The target is a ubiquitin-like protease family profile domain-containing protein from Aegilops tauschii.

Target sequence: MLLFPALQKLGAAPHDSHWYVLSLNLKAKRFEVLDSLHEEDSPSLIEHATRYMNAIKKAWLIAYKDSHKQIQDYELVYIDVLKQENGIDCGFFTLMFLELWNGKNNPAFTHDQVPALKKILTLRWLNHTHNKCKQWSHHLFGNNS

Starting minibinder: QSRFEAILFFFFLRSNYRSILDIVKSIFGLDDDDADEAEYEVFYLIILLYLNKVKETATEEEKEELYN

Predicted structure:
Amino acid sequence: MLLFPALQKLGAAPHDSHWYVLSLNLKAKRFEVLDSLHEEDSPSLIEHATRYMNAIKKAWLIAYKDSHKQIQDYELVYIDVLKQENGIDCGFFTLMFLELWNGKNNPAFTHDQVPALKKILTLRWLNHTHNKCKQWSHHLFGNNS
Amino acid sequence: QSRFEAILFFFFLRSNYRSILDIVKSIFGLDDDDADEAEYEVFYLIILLYLNKVKETATEEEKEELYN
């Protein structure tokens, strides 16, 4: 199973961006949308996720040309997940979905757990970010870090 | 676990989007009038880099799932 963090622009301002997760589920043979803001019938979500899915299908043919997996006919499925209660938490919910989504069971957490989980996730991701970002910046841009 | 590094790499690419966009515009000879084309190329490039990073960081079991 591959997880793709997805960034949707909702408006012109930088703060009008929305993070969600697009999952490529190779066992279930489908793409899956996990979105803490939009409902299943959201036209803007469907459009953005479909465009992303089609780009992934195209990139798959190049990156995994030797794979026996045929993902061209996979369809997009909406996964009913916990919804954010404010306009600012989509990043946190995205990280929770990236940590917990197993392709079968909905991510198991509650609104009461959110403050503690924010601390845990922030610490986990910070511990891995510093050295890797310096290494990748040098590799990608050829600059000293 | 192994997908954690690949996902972190994806966020690194996204956080450097503007710099990557400038490189793409330079390589393909694009200017401000070609903004939509440049943004598509960056979007597609990030997906390709991510898929290659997934392949690099995959365990043997994860590679089995990707290829079989």

All structures and effects on binding described here are computed predictions, not measurements.

## Mutant 1

What does Y50R/N68Q do to the starting design, the first baseline? Binder Tyr50, in helix 2, packs against target Leu3 and Phe4 and hydrogen-bonds to the Leu3 backbone. Binder Asn68, at the tail, grazes target His68 and Lys69.

Result: The mutant ranks far lower, with no reliable binding pose. Arginine probably replaces an aromatic ring poorly on this hydrophobic patch, though the mutations are not tested separately.

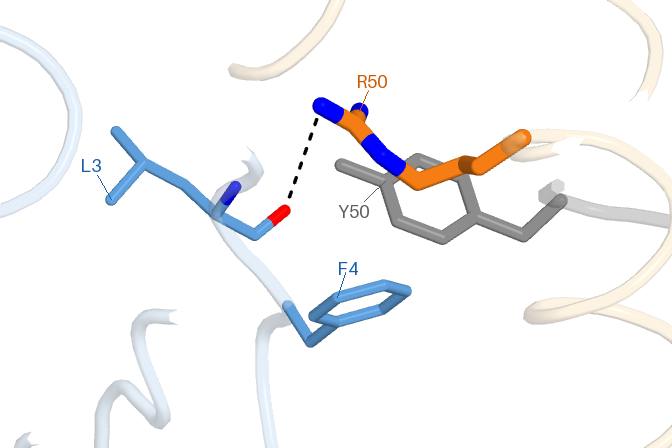
Y50R beside target Leu3 and Phe4, with the old side chain gray, the new one orange and target residues blue. Throughout, dashed lines are the polar contacts of just the one model drawn; the text counts only contacts that most of the models share.

## Mutant 2

How does L8E/L66E fare? In binder helix 1, Leu8 rests on target Trp125, His128, Thr129 and Trp136. In helix 3, Leu66 touches target Leu2, Tyr64 and Ser67.

Result: The calculation disfavors it and cannot place the binder with confidence. Both mutations put charge against largely nonpolar surfaces, where shedding water is likely costly.

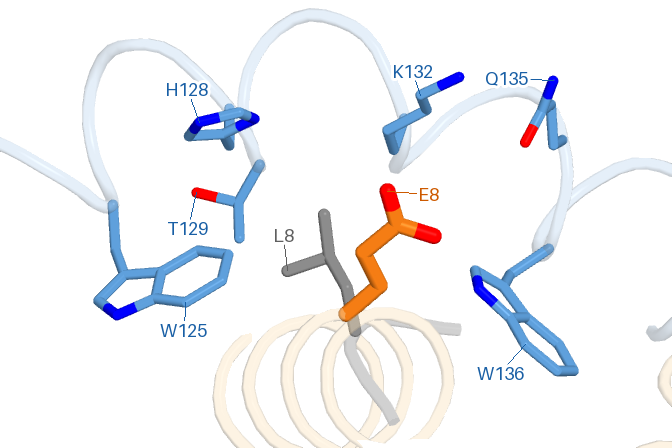
L8E among target Trp125, His128, Thr129 and Trp136.

## Mutant 3

What about R14M/Y67F? Binder Arg14, in helix 1, lies against target Leu7 and Trp19. Binder Tyr67 contacts target Tyr64, Asp66 and Ser67 and shares a backbone hydrogen bond with His68.

Result: The pair is predicted to boost binding and becomes the baseline. Met14 keeps the same partners, Phe67 drops only Asp66, and binder Glu65 leaves target Leu26. Removing a charge beside leucine and tryptophan may help, as may removing the hydroxyl at 67.

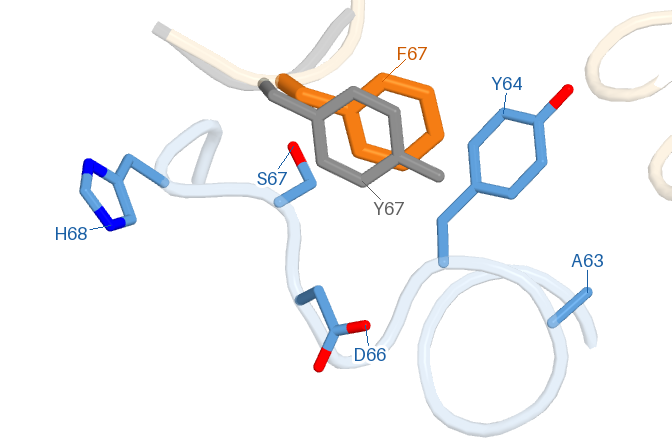
Y67F near target Tyr64, Asp66, Ser67 and His68.

## Mutant 4

What follows from L48A/E65P? Binder Leu48, in helix 2, covers target Ala59 and Ile62, while Glu65, in helix 3, hydrogen-bonds to the backbone of target Met1.

Result: This is predicted to diminish binding greatly. Ala48 only brushes the target helix and Pro65 loses the hydrogen bond, although binder Leu51 gains target Trp60. Thinner packing and a helix strained by proline are plausible causes.

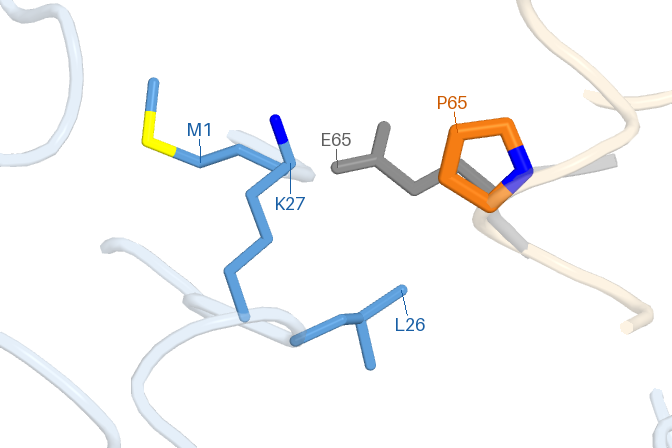
E65P near target Met1, Leu26 and Lys27.

## Mutant 5

How does E65K/F67P compare? Both sites lie in binder helix 3, where Glu65 bonds to target Met1 and Phe67 contacts target Tyr64, Ser67 and His68.

Result: It ranks much lower, and its pose is uncertain. Proline removes the ring and the backbone NH, which may disrupt the helix end, while lysine reverses a charge near the target's N-terminus.

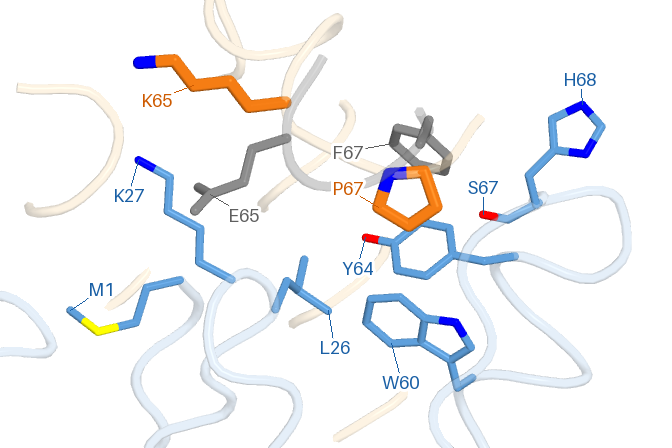
F67P and E65K with target Met1, Leu26, Tyr64, Ser67 and His68.

## Mutant 6

What happens with L48V/V54M in helix 2? Binder Leu48 touches target Ala59 and Ile62, and binder Val54 touches target Leu2.

Result: The pair is predicted to be harmless but no better, so the baseline stays. Val48 retains only Ala59, while Met54 adds target Phe4. Packing grows elsewhere, but the hydrogen bonds to target Met1 and His68 disappear, so gains and losses may cancel.

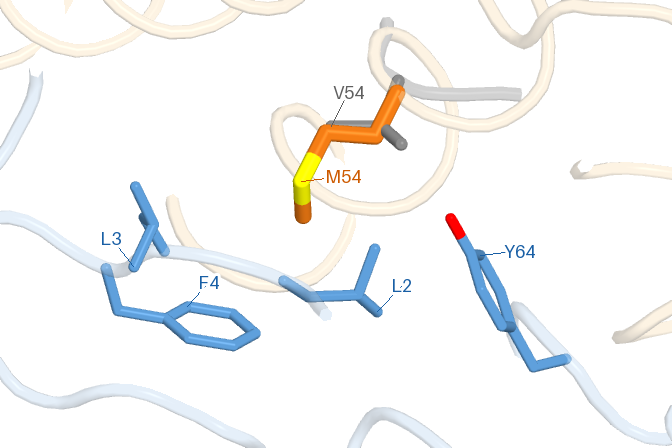
V54M beside target Leu2 and Phe4.

## Mutant 7

What is the effect of L51Y/E65R? Binder Leu51, in helix 2, nestles among target Phe4, Ala59, Ala63 and Tyr64, and its backbone bonds to Tyr64. Binder Glu65 bonds to target Met1.

Result: The calculation strongly disfavors it and finds no dependable pose. Tyrosine may be too bulky for this pocket. However, this mutant shares the loss of Glu65 with mutants 4 and 5, so that could also be responsible.

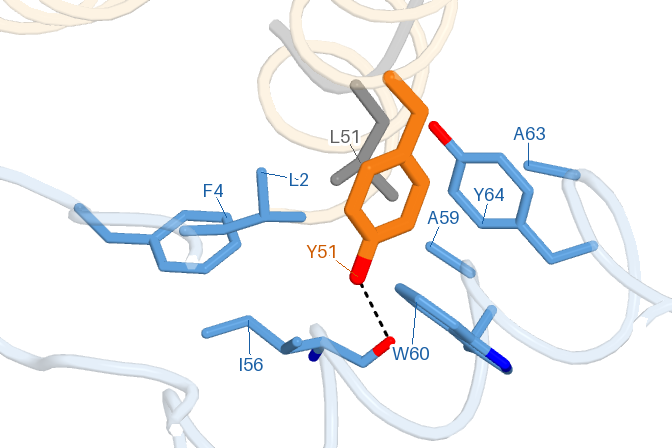
L51Y among target Phe4, Ala59, Ala63 and Tyr64.

## Mutant 8

Where does N52E/K53R rank? In binder helix 2, Asn52 skims target Ala63 and Lys53 leans on target Trp136.

Result: It ranks lower. Glu52 remains marginal, while Arg53 comes near target Lys132, where like charges probably repel. Binder Glu5 also loses target Trp136, and binder Ser19 and Ile23 lose target Phe141.

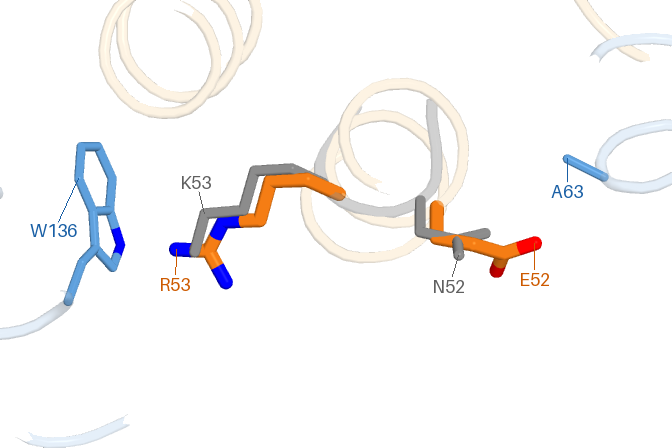
K53R and N52E with target Ala63 and Trp136.

## Mutant 9

And N52L/K53M, at the same sites? Binder Asn52 again starts at the edge of target Ala63, and Lys53 on target Trp136.

Result: The ranking is essentially unchanged, and the baseline is kept. Leu52 settles on Ala63, but Met53 finds no lasting partner. Binder Ser2 and Arg3 gain hydrogen bonds to the target backbone, perhaps offsetting the lost salt bridge between binder Glu5 and target Lys132.

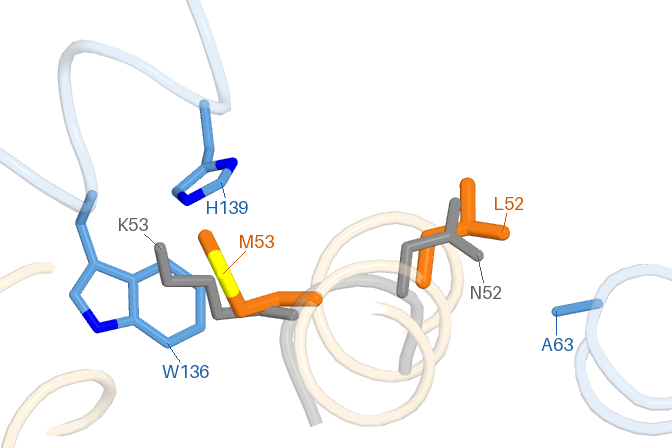
K53M and N52L with target Ala63 and Trp136.

## Mutant 10

What does F12L/N68R do? Binder Phe12, in helix 1, spans target Cys133, Trp136, Ser137 and Leu140. Binder Asn68 has only glancing contact with target His68 and Lys69.

Result: The mutant is predicted to be harmful. Leu12 hardly reaches Trp136, and Arg68 stays peripheral. Binder Glu5 and Leu8 also lose Trp136, and Asn16 loses target Phe141, suggesting that the larger ring seats helix 1.

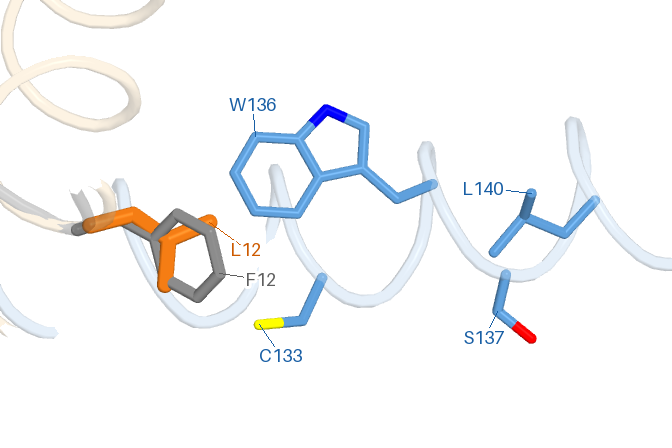
F12L with target Cys133, Trp136, Ser137 and Leu140.

## Mutant 11

How does K53Y/F67Y fare? Binder Lys53 lies on target Trp136, and binder Phe67 on target Tyr64 and Ser67.

Result: It is disfavored by the calculation. Tyr53 keeps Trp136 and Tyr67 regains target Asp66, while binder Glu5 loses Trp136 and Ile7 gains target Leu3. These shifts offer no clear explanation, though the outcome fits mutant 3 in hinting that phenylalanine suits position 67 better.

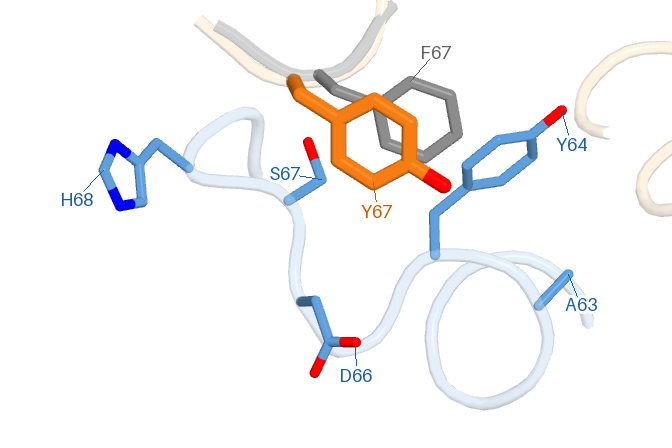
F67Y near target Tyr64, Asp66, Ser67 and His68.

## Mutant 12

What comes of Y40H/K55E in helix 2? Binder Tyr40 only grazes target Lys58 in this baseline. Binder Lys55 rests on target Tyr64 and hydrogen-bonds to the backbone of Ala63.

Result: Predicted binding falls sharply, and no convincing pose emerges. Lysine can donate a hydrogen bond to a carbonyl at the end of the target helix and glutamate cannot, making K55E the likelier cause.

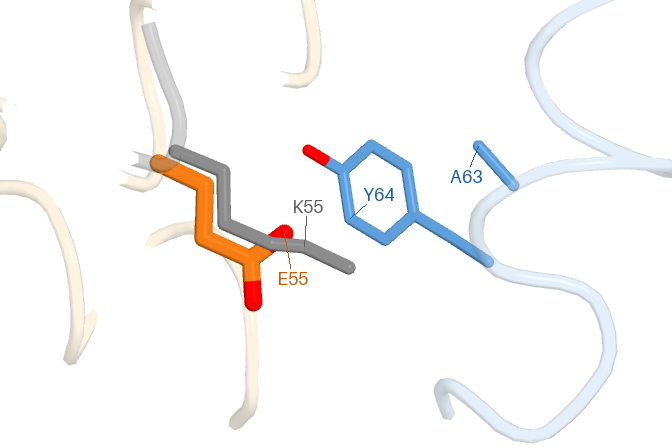
K55E beside target Ala63 and Tyr64.

## Mutant 13

What about the aromatic pair M14W/N52F? Binder Met14 contacts target Leu7 and Trp19, and binder Asn52 is just within reach of target Ala63.

Result: The calculation is indifferent, so the baseline stands. Trp14 keeps the same partners and Phe52 packs against Ala63. Both sites seem to have room for bulk without rewarding it.

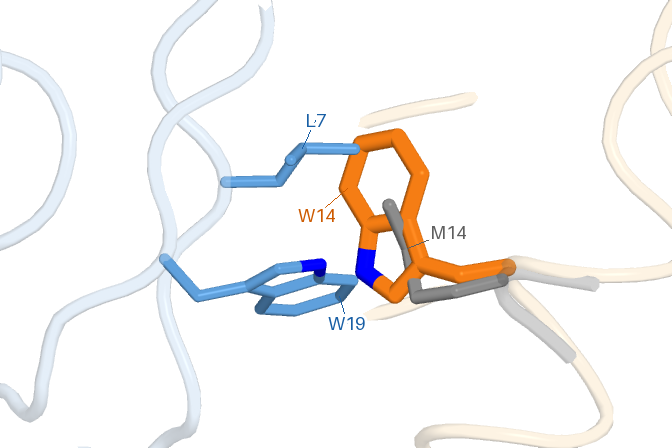
M14W beside target Leu7 and Trp19.

## Mutant 14

How does A35E/F43E in helix 2 compare? Binder Ala35 makes no consistent target contact, while Phe43 lies on target Tyr52 and Ala55.

Result: It ranks higher and is the new baseline. Glu35 stays clear of the target, and Glu43 forms a salt bridge with target Arg51. Binder Glu39 now pairs with target Lys9, and Tyr40 hydrogen-bonds to target Lys58. Added negative charge may suit this basic rim, though neither mutation is isolated.

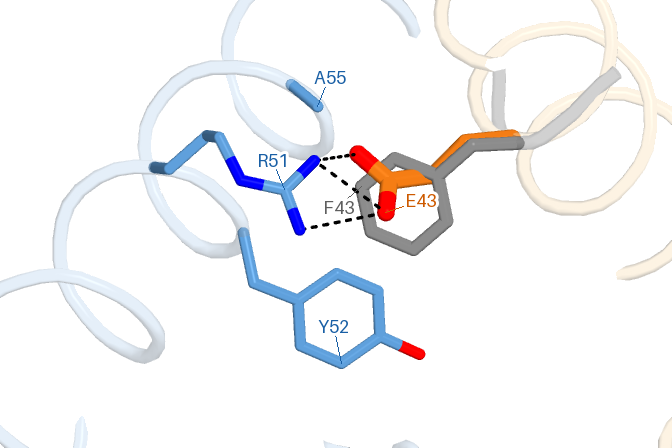
F43E with target Arg51, Tyr52 and Ala55.

## Mutant 15

What does L30F/E43I change? Binder Leu30 sits in a loop without a regular target partner, and Glu43 pairs with target Arg51.

Result: The mutant ranks about level and is not carried forward. Phe30 also stays off the target, Ile43 packs against target Tyr52, and binder Tyr40 trades its Lys58 bond for contact with target Ala55. Packing can apparently stand in for the salt bridge.

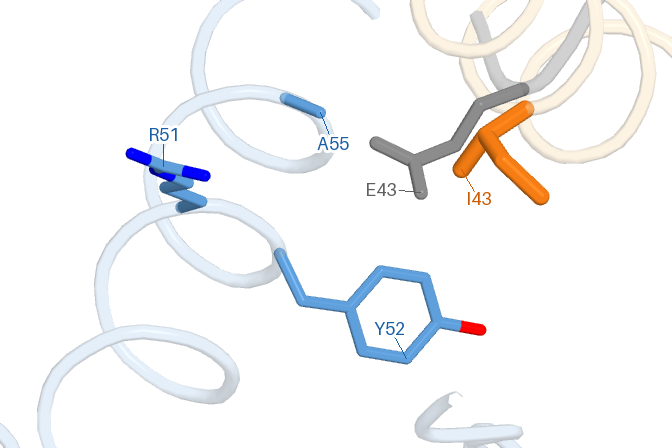
E43I with target Arg51, Tyr52 and Ala55.

## Mutant 16

What happens with I7F/F67Q? Binder Ile7, in helix 1, touches target Leu98 and Trp125. Binder Phe67 rests on target Tyr64 and Ser67, with a backbone bond to His68.

Result: The pair is predicted to diminish binding, even though Phe7 adds target Leu3 and some packing appears elsewhere. Gln67 loses target Tyr64, as does the backbone hydrogen bond from binder Leu51. Weaker anchoring on that tyrosine may outweigh the gains.

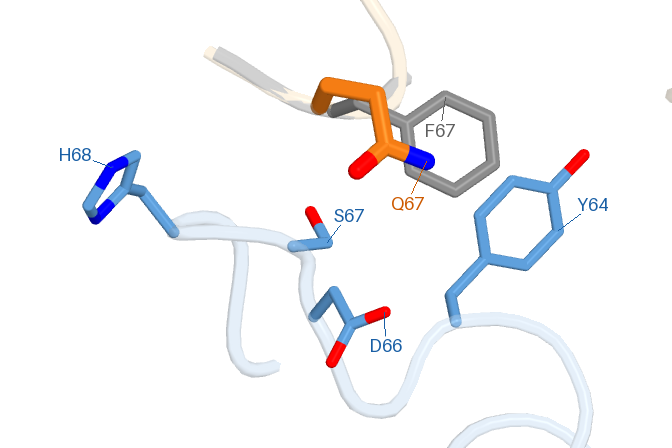
F67Q near target Tyr64, Ser67 and His68.

## Mutant 17

How does V42T/L66F fare? Binder Val42, in helix 2, has no persistent target contact. Binder Leu66 touches target Tyr64, and its backbone bonds to target Ser67.

Result: The calculation favors it, and it becomes the baseline. Thr42 stays off the target, while Phe66 keeps the old contacts and reaches target Leu2 and Leu26. Binder Phe10 gains target Trp19 and Lys55 gains a backbone bond to Tyr64, while the Glu43 salt bridge is lost. Better filling of the hydrophobic patch at 66 is a likely reason, though Thr42 may contribute.

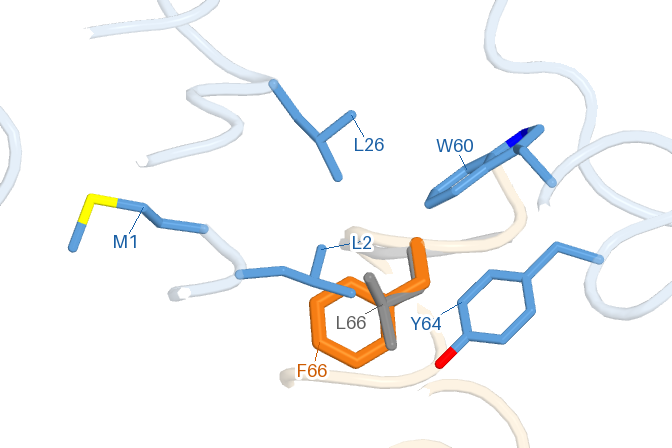
L66F among target Leu2, Leu26 and Tyr64.

## The resulting design

The best design carries R14M/A35E/V42T/F43E/L66F/Y67F. It ranks far above the start, and its interface is predicted with confidence.

Final sequence: QSRFEAILFFFFLMSNYRSILDIVKSIFGLDDDDEDEAEYETEYLIILLYLNKVKETATEEEKEEFFN

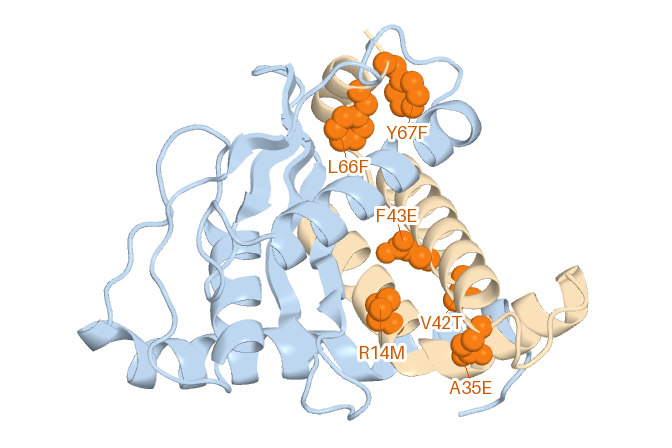
The final complex, with the target pale blue, the binder pale orange and side chains that differ from the start as orange spheres.

## What the target wants

The predictions favor a hydrophobic face on binder helix 1. Phe4, Ile7, Leu8 and Phe11 gather around target Trp125, and the ring of Phe12 covers target Trp136 and its neighbors. Position 14 accepts methionine or tryptophan against target Leu7 and Trp19.

On binder helix 2, they favor keeping Ile47, Leu48 and Leu51 along the target helix around Ala59, Tyr50 on target Leu3 and Phe4, and Lys55 at the target Ala63 backbone. Acidic residues appear to suit the rim near target Lys9 and Arg51, although the salt bridge from position 43 is dispensable. On helix 3, they favor Glu65 near target Met1 and phenylalanines at 66 and 67 against target Tyr64.

Since all mutations came in pairs, individual warnings are inferences. The predictions argue against charge at binder positions 8, 50 and 66, smaller side chains at 12 or alanine at 48, and tyrosine at 51. They also disfavor arginine at 53, charge reversal at 55 or 65, and proline in helix 3.